The target is a helix-turn-helix (HTH) domain protein from Halobacteria. Its site pairs an exposed beta strand, whose backbone is available for hydrogen bonding, with a neighboring helical surface of hydrophobic and charged side chains.

Target sequence: MSAELHRNDPTRTTQRDTATPGDCEAVLAALEDPDCRALLEATTDEALTAQELTERCDIPRSTTYRKVEQLTDAGLLEERVRISTNGKHASEYRRTFDDVTISLCESEGVTVGISRATASPATGD

The starting design, a 78-residue minibinder: GPDNKILEEFILDFYNDGKLTGRVIIDFYKKKVTFTIIPSSNKRMDQVFEIIKKLIKNGLSKKDREQAKKEIKEIKAQ

In silico complex, binder last:
Amino acid sequence: MSAELHRNDPTRTTQRDTATPGDCEAVLAALEDPDCRALLEATTDEALTAQELTERCDIPRSTTYRKVEQLTDAGLLEERVRISTNGKHASEYRRTFDDVTISLCESEGVTVGISRATASPATGD
Amino acid sequence: GPDNKILEEFILDFYNDGKLTGRVIIDFYKKKVTFTIIPSSNKRMDQVFEIIKKLIKNGLSKKDREQAKKEIKEIKAQ
Repeated sequence: MSAELHRNDPTRTTQRDTATPGDCEAVLAALEDPDCRALLEATTDEALTAQELTERCDIPRSTTYRKVEQLTDAGLLEERVRISTNGKHASEYRRTFDDVTISLCESEGVTVGISRATASPATGD
Repeated sequence: GPDNKILEEFILDFYNDGKLTGRVIIDFYKKKVTFTIIPSSNKRMDQVFEIIKKLIKNGLSKKDREQAKKEIKEIKAQ
């Protein structure tokens, strides 16, 4: 029992509602970056491709790909497939959260929670 | 706790052309910082991140809390 509680396995951390101390550093680094903030702002209400993000945010294409990956790895963007009317596939990205909460519990270290005003489980369509 | 929870919560709202473009809630009673709207460019937001980083690095001693509160009030007065 205690071995599982002491297991240090970062791959078991979910991207949406849980952060480890390493994830806290990654989330803060992303939020401090003006390019990352612009990407998050642009994807608040809609999912966009990397090309659309490059154009809307005026960020070089290579930088956009790197920072979208950074944001996705930090749990701040989610990736899904967009299928256009001509059958082409592209990745599109949307901000995952409504709030980021940093808990400053001094004796236990700093943690980060990523939360969303989720589509209520009680509401269907 | 005491009924002084309001004195321990600081809400920083950032506006551009009358539209709310940023909100950070710093709650020393609950020991939480919440970011809901983070504008792409804002000098006051950068100052807030510096305060948060100091609290993360140094902790929430009475001295650190009082210094952070002073800096927050200066940002709000801008």

Nothing here is measured in a lab: the structures are predictions, and each effect is judged by how the model scores the interface.

At the start, binder K31, V33 and F35 form backbone hydrogen bonds with target L104, I102 and V100, respectively. The binder's first helix covers nearby hydrophobic residues and makes salt bridges to target E32 and R37. Each design is built on the baseline, the best design so far, and its replacements carry forward only if it improves on that baseline.

What does G1S do at the binder's N terminus, where glycine has no lasting contact with the target? Predicted binding is essentially unchanged. Serine also stays off the target, although binder M45 now rests against target R37.

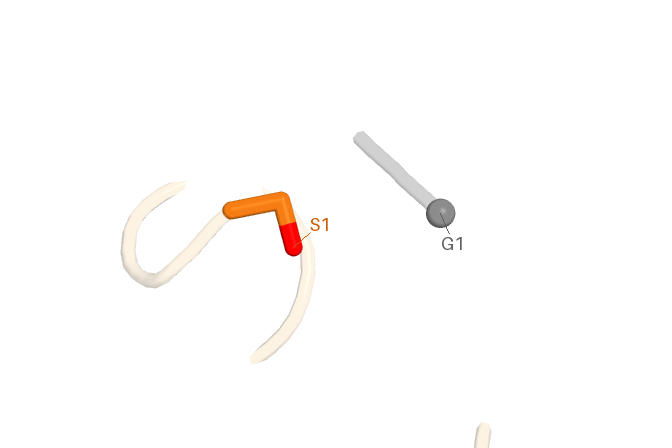
G1S with the old binder overlaid on the new pose, the old residue in gray and the new in orange; target residues, blue in close-ups, are too distant to appear. Dashes in these pictures mark polar contacts in a single prediction; the text counts only contacts that most of the models share.

How does the binder respond to I52P with L60V? Its helical I52 grazes target I102, and its loop residue L60 lies against target L104. The pair brings a large predicted loss. P52 contacts I102 and V60 still reaches L104, so the contacts alone explain little. Proline may destabilize the helix, but its effect cannot be separated from the valine's.

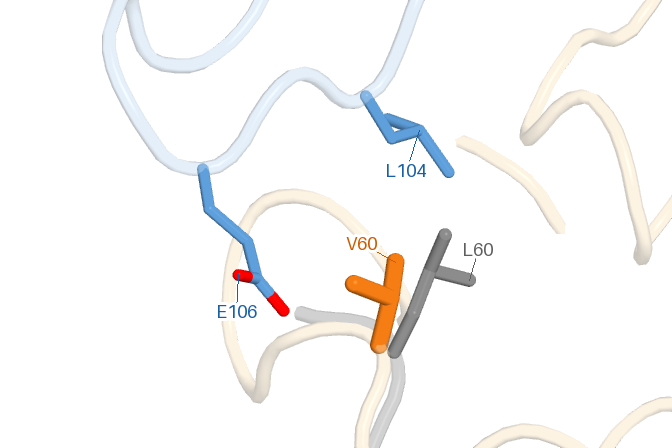
L60V in overlay, beside target L104 and E106.

Does V33I matter, given that binder V33 pairs with the backbone of target I102? The score is about level. Isoleucine keeps the same hydrogen bond, probably because both beta-branched residues suit a strand and the bond itself needs only backbone atoms.

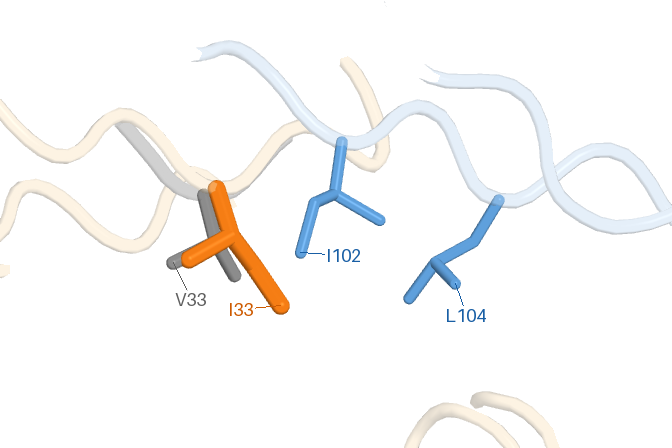
V33I in overlay, with target I102 and L104.

What happens when D46Y joins L60V? Binder D46 forms a salt bridge with target R37, while L60 touches target L104. This design is far inferior by the score. The binder shifts, Y46 leans on R37, and V60 loses its hold on the target. Giving up the charge pair and shortening the leucine could both contribute.

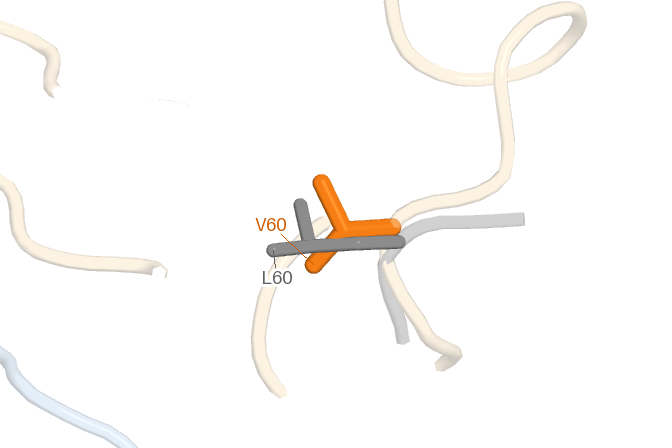
L60V in overlay, with no target residue near enough to draw.

What about F35H together with I56V? Binder F35 bonds to the backbone of target V100 and sits against I102, and binder I56 meets target V110. The replacements are predicted to weaken binding greatly. In a shifted pose, H35 keeps the V100 bond but touches target L31 instead of I102, while V56 contacts target L28, L104 and V110. A more polar ring may suit this hydrophobic patch poorly, though either replacement could be responsible.

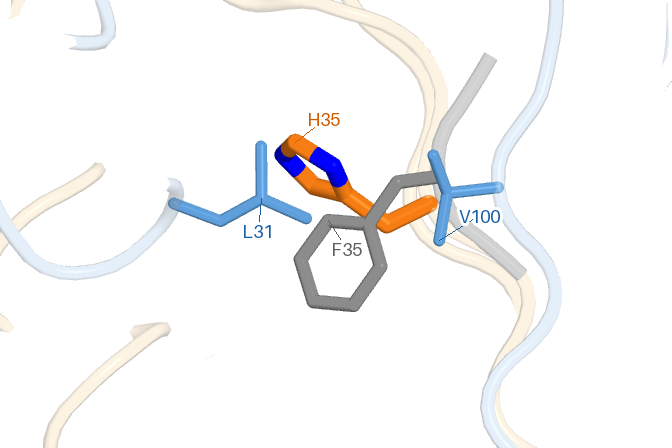
F35H in overlay, near target L31 and V100.

How do the loop replacements K31I and P39D fare? Binder K31 both touches and pairs with target L104, and the backbone of P39 hydrogen bonds to target R37. Together they are expected to hurt. Those contacts survive, but D39 puts a negative charge near target E41. Repulsion is a plausible cause, as is the loss of proline's rigidity, and a cost from K31I cannot be excluded.

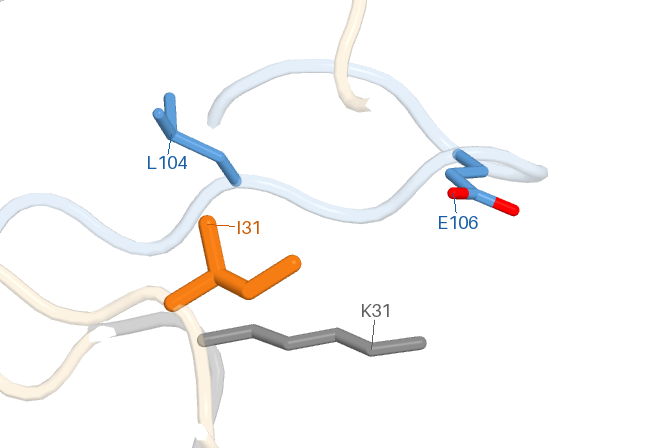
K31I beside target L104 and E106.

What comes of Q47G and F49M in the binder's first helix? Q47 has no regular partner on the target, whereas F49 lies against target L31 and E32. The pair is predicted to strengthen binding, and this design becomes the baseline.

M49 still touches L31 and E32, but the strand pairing slides by two residues. Binder V33 now bonds to target L104, F35 to I102, and I37 to V100, with the F35 side chain against L104. Binder K31 leaves L104, and K32 leaves target T101. Flexible methionine may let the binder settle into this new register, or alignment of the strands, more easily than a rigid ring does. Glycine could also alter the helix, so the gain belongs to the pair.

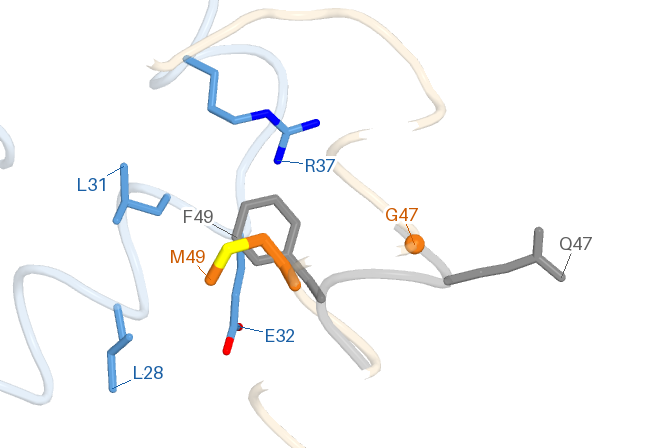
F49M and Q47G with target L28, L31, E32 and R37.

Does G1S behave differently in this pose, where binder G1 is still clear of the interface? Again the predicted effect is negligible. Serine finds no partner, which likely explains the result, and an added contact between binder L60 and target E106 makes no evident difference.

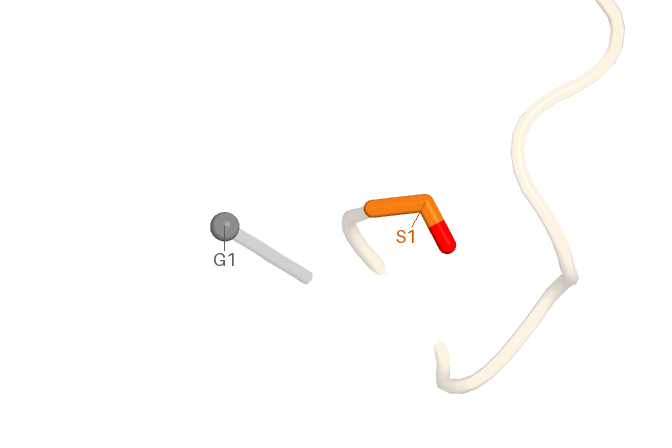
G1S in overlay, with no target residue within drawing range.

What is the effect of I38T, at a binder strand position that only brushes target M1, R95, D98 and D99? The design scores about the same as the baseline. Threonine remains lightly in touch with R95, D98 and D99, suggesting that little depends on this side chain.

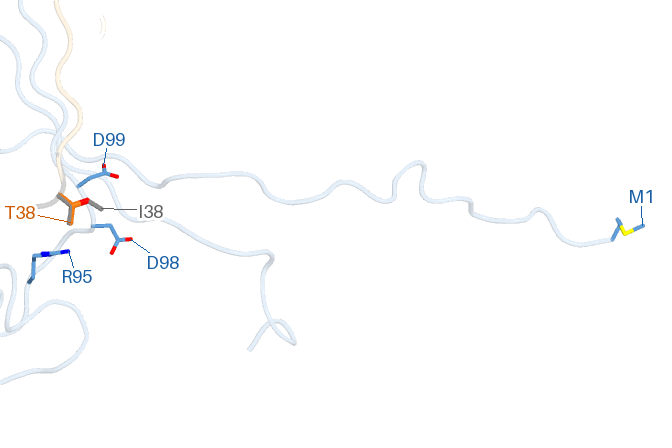
I38T near target M1, R95, D98 and D99.

What if D46I alone replaces the binder aspartate that pairs with target R37? The result is a predicted loss. Isoleucine hardly reaches R37 and cannot complement its charge. As a lone replacement, this is more direct evidence that the salt bridge is useful, and it agrees with the earlier design containing D46Y.

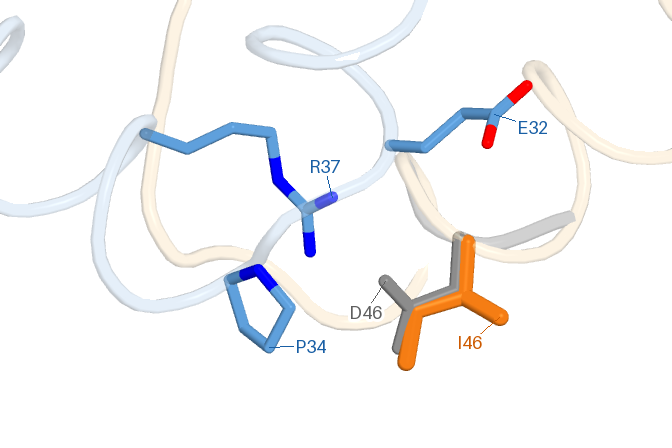
D46I with target E32, P34 and R37.

How does the pairing strand take F35I and I37E? Binder F35 bonds to target I102 and rests on L104, while I37 bonds to target V100. These replacements are predicted to diminish binding. The strand slips back to its starting register, with I35 paired to V100 and binder K31 to L104. E37 has no stable contact, and binder P39 leaves target L31. The newer register may depend on the ring at 35, a hydrophobic residue at 37, or both.

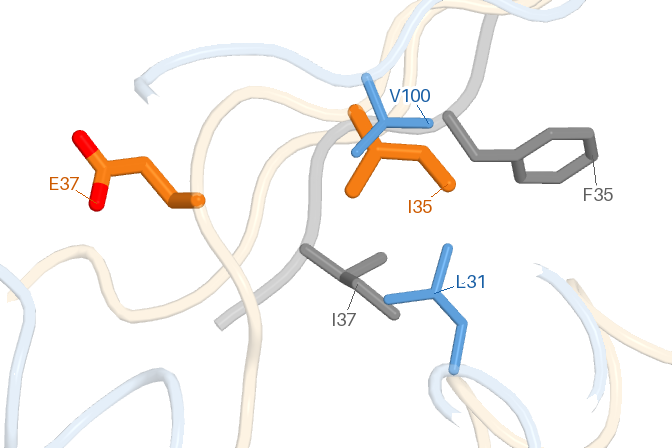
F35I and I37E in overlay, with target L31 and V100.

Does anything follow from A77S, in the binder's second helix, where alanine makes no persistent target contact? It is expected neither to help nor to hurt. Serine likewise stays out of the interface, so its hydroxyl presumably has nothing to add.

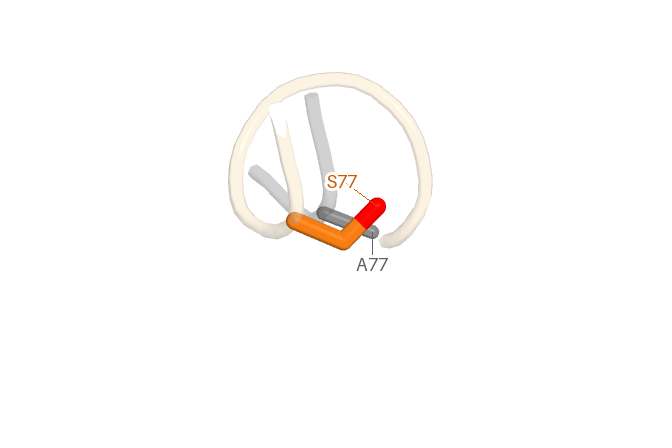
A77S, with no target residue close enough to show.

What does K53N do where the binder's lysine lies against target E32? Predicted binding holds steady. Asparagine makes a hydrogen bond to E32, apparently an even trade for the lysine's contact, and the baseline keeps K53.

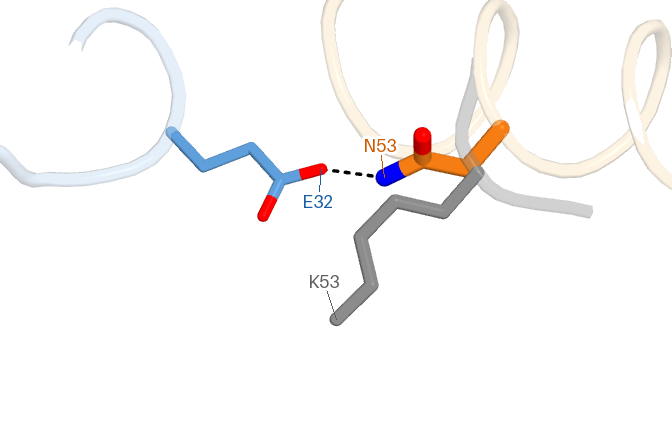
K53N beside target E32.

And what of F35R, at the binder residue that pairs with target I102 and sets its ring against L104? It is expected to hurt badly. R35 keeps the backbone bond but loses the L104 contact, the pose moves, and binder I52 comes away from I102. Backbone pairing seems insufficient here: the hydrophobic surroundings probably favor phenylalanine over a charged side chain.

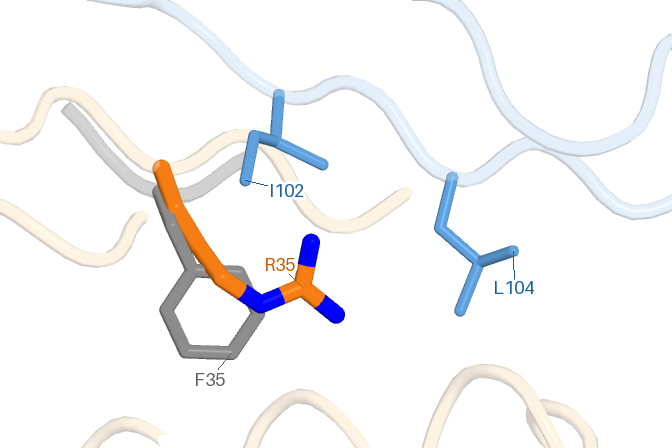
F35R with target I102 and L104.

Where do I37S and I52R lead? Binder I37 pairs with target V100, and I52 nestles against target I102. The predicted loss is large. The model cannot place the binder reliably, so no new contacts can be described. Putting polar and charged groups at hydrophobic positions may disrupt the interface or the binder's own fold, with each replacement's share unknown.

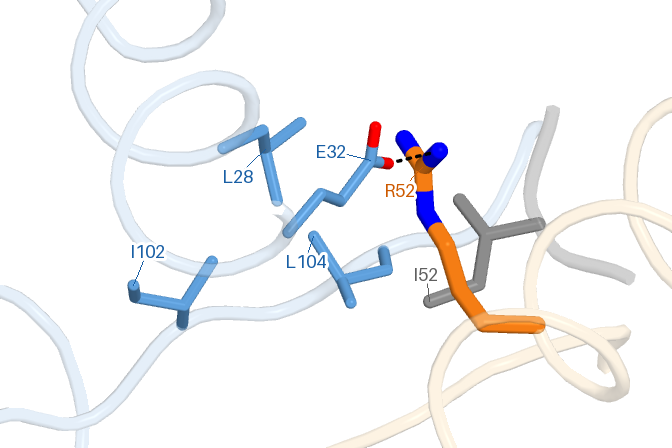
I52R with target L28, E32, I102 and L104.

What results from S41G with M45L? Binder S41 touches target A38 and hydrogen bonds to target E41 through backbone and side chain, while binder M45 lies along target R37. By the score, the design is far inferior. L45 maintains the R37 contact, but G41 disengages and the strand returns toward its starting register. The serine may anchor the loop in a way that flexible glycine cannot, although leucine's different shape could matter too.

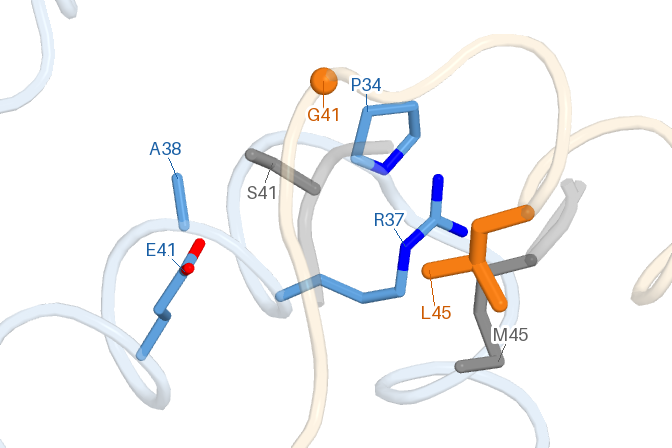
S41G and M45L with target P34, R37, A38 and E41.

Is the binder sensitive to T21S, where its second strand just skims target M1? The prediction hardly moves. Serine has no consistent target contact, suggesting that the threonine's glancing one is worth little in this baseline.

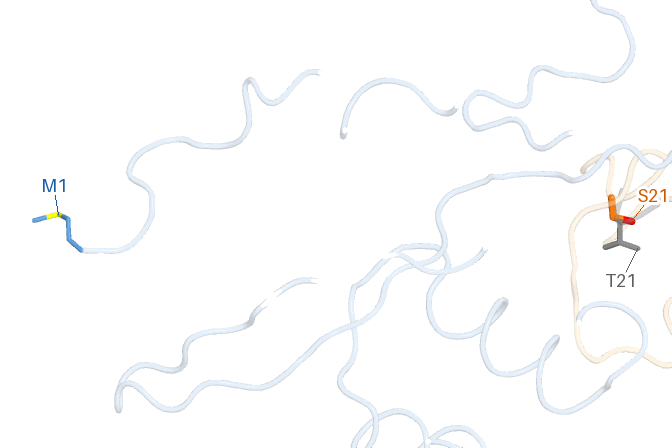
T21S near target M1.

What about reversing a charge on that strand with D27R, where binder D27 has no stable target contact? This is predicted to boost binding, and the design becomes the baseline. R27 has no stable contact either. Elsewhere, binder N16 gains a hydrogen bond to target E41, T21 settles against E41, and K32 meets target C105, while F35 loses its packing against target L104. The effect may be indirect, through the binder's sheet or its overall charge facing an acidic target, but the contacts do not establish a cause.

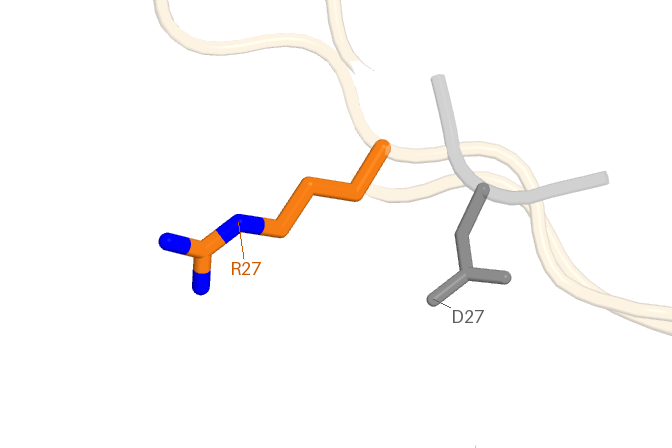
D27R in overlay, with no target residue near enough to appear.

How does K53N fare on this baseline, with binder K53 still against target E32? Once more, there is no appreciable predicted change, and the lysine stays. N53 hydrogen bonds to E32, while binder R27 comes near the similarly charged target R7. Either lysine or asparagine appears to serve at position 53.

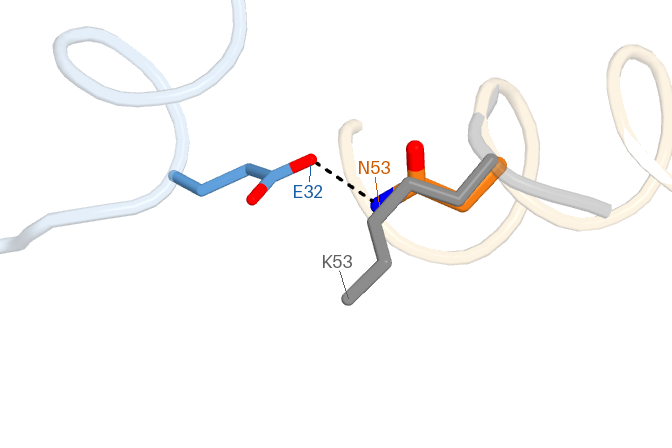
K53N with target E32.

The best design overall carries D27R, Q47G and F49M. It is far superior to the start by the score, and its interface is predicted with confidence.

Its sequence: GPDNKILEEFILDFYNDGKLTGRVIIRFYKKKVTFTIIPSSNKRMDGVMEIIKKLIKNGLSKKDREQAKKEIKEIKAQ

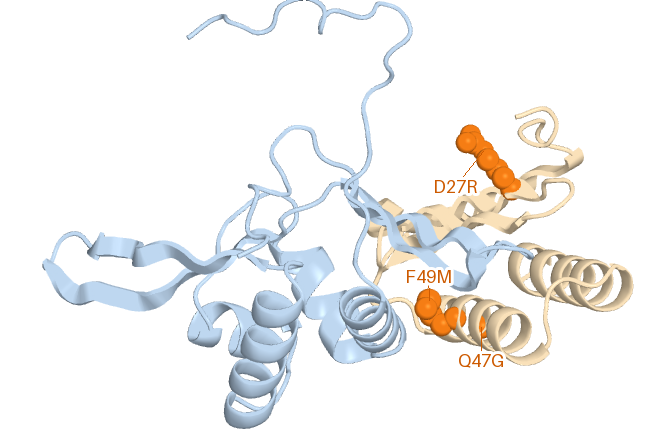
The whole final complex, with the target in pale blue, the binder in pale orange and side chains that differ from the start as orange spheres.

The predictions favor a binder that extends the target's sheet, with binder K31, V33, F35 and I37 paired to target E106, L104, I102 and V100, respectively. Valine or isoleucine serves at 33 in the starting pose, while every design that replaces F35 scores lower. Beside the strand, they favor hydrophobic cover: binder M49 on target L31, I52 on I102, and L55, I56 and L60 around L104. Methionine at 49 is supported only together with glycine at 47.

On the target's helical surface, the favored arrangement has binder D46 pairing with target R37, binder P39 tucked among target L31, R37, L40 and F97, and binder S41 hydrogen bonding to target E41. Arginine is preferred to aspartate at binder position 27, for unclear reasons, while positions 1, 21, 38, 53 and 77 tolerate the replacements tried.

The clearest things to avoid are arginine at binder position 35 and loss of the acid at 46. Paired replacements also argue, less directly, against polar residues at 37, proline or arginine at 52, an acid at 39, glycine at 41 and a shorter side chain at 60.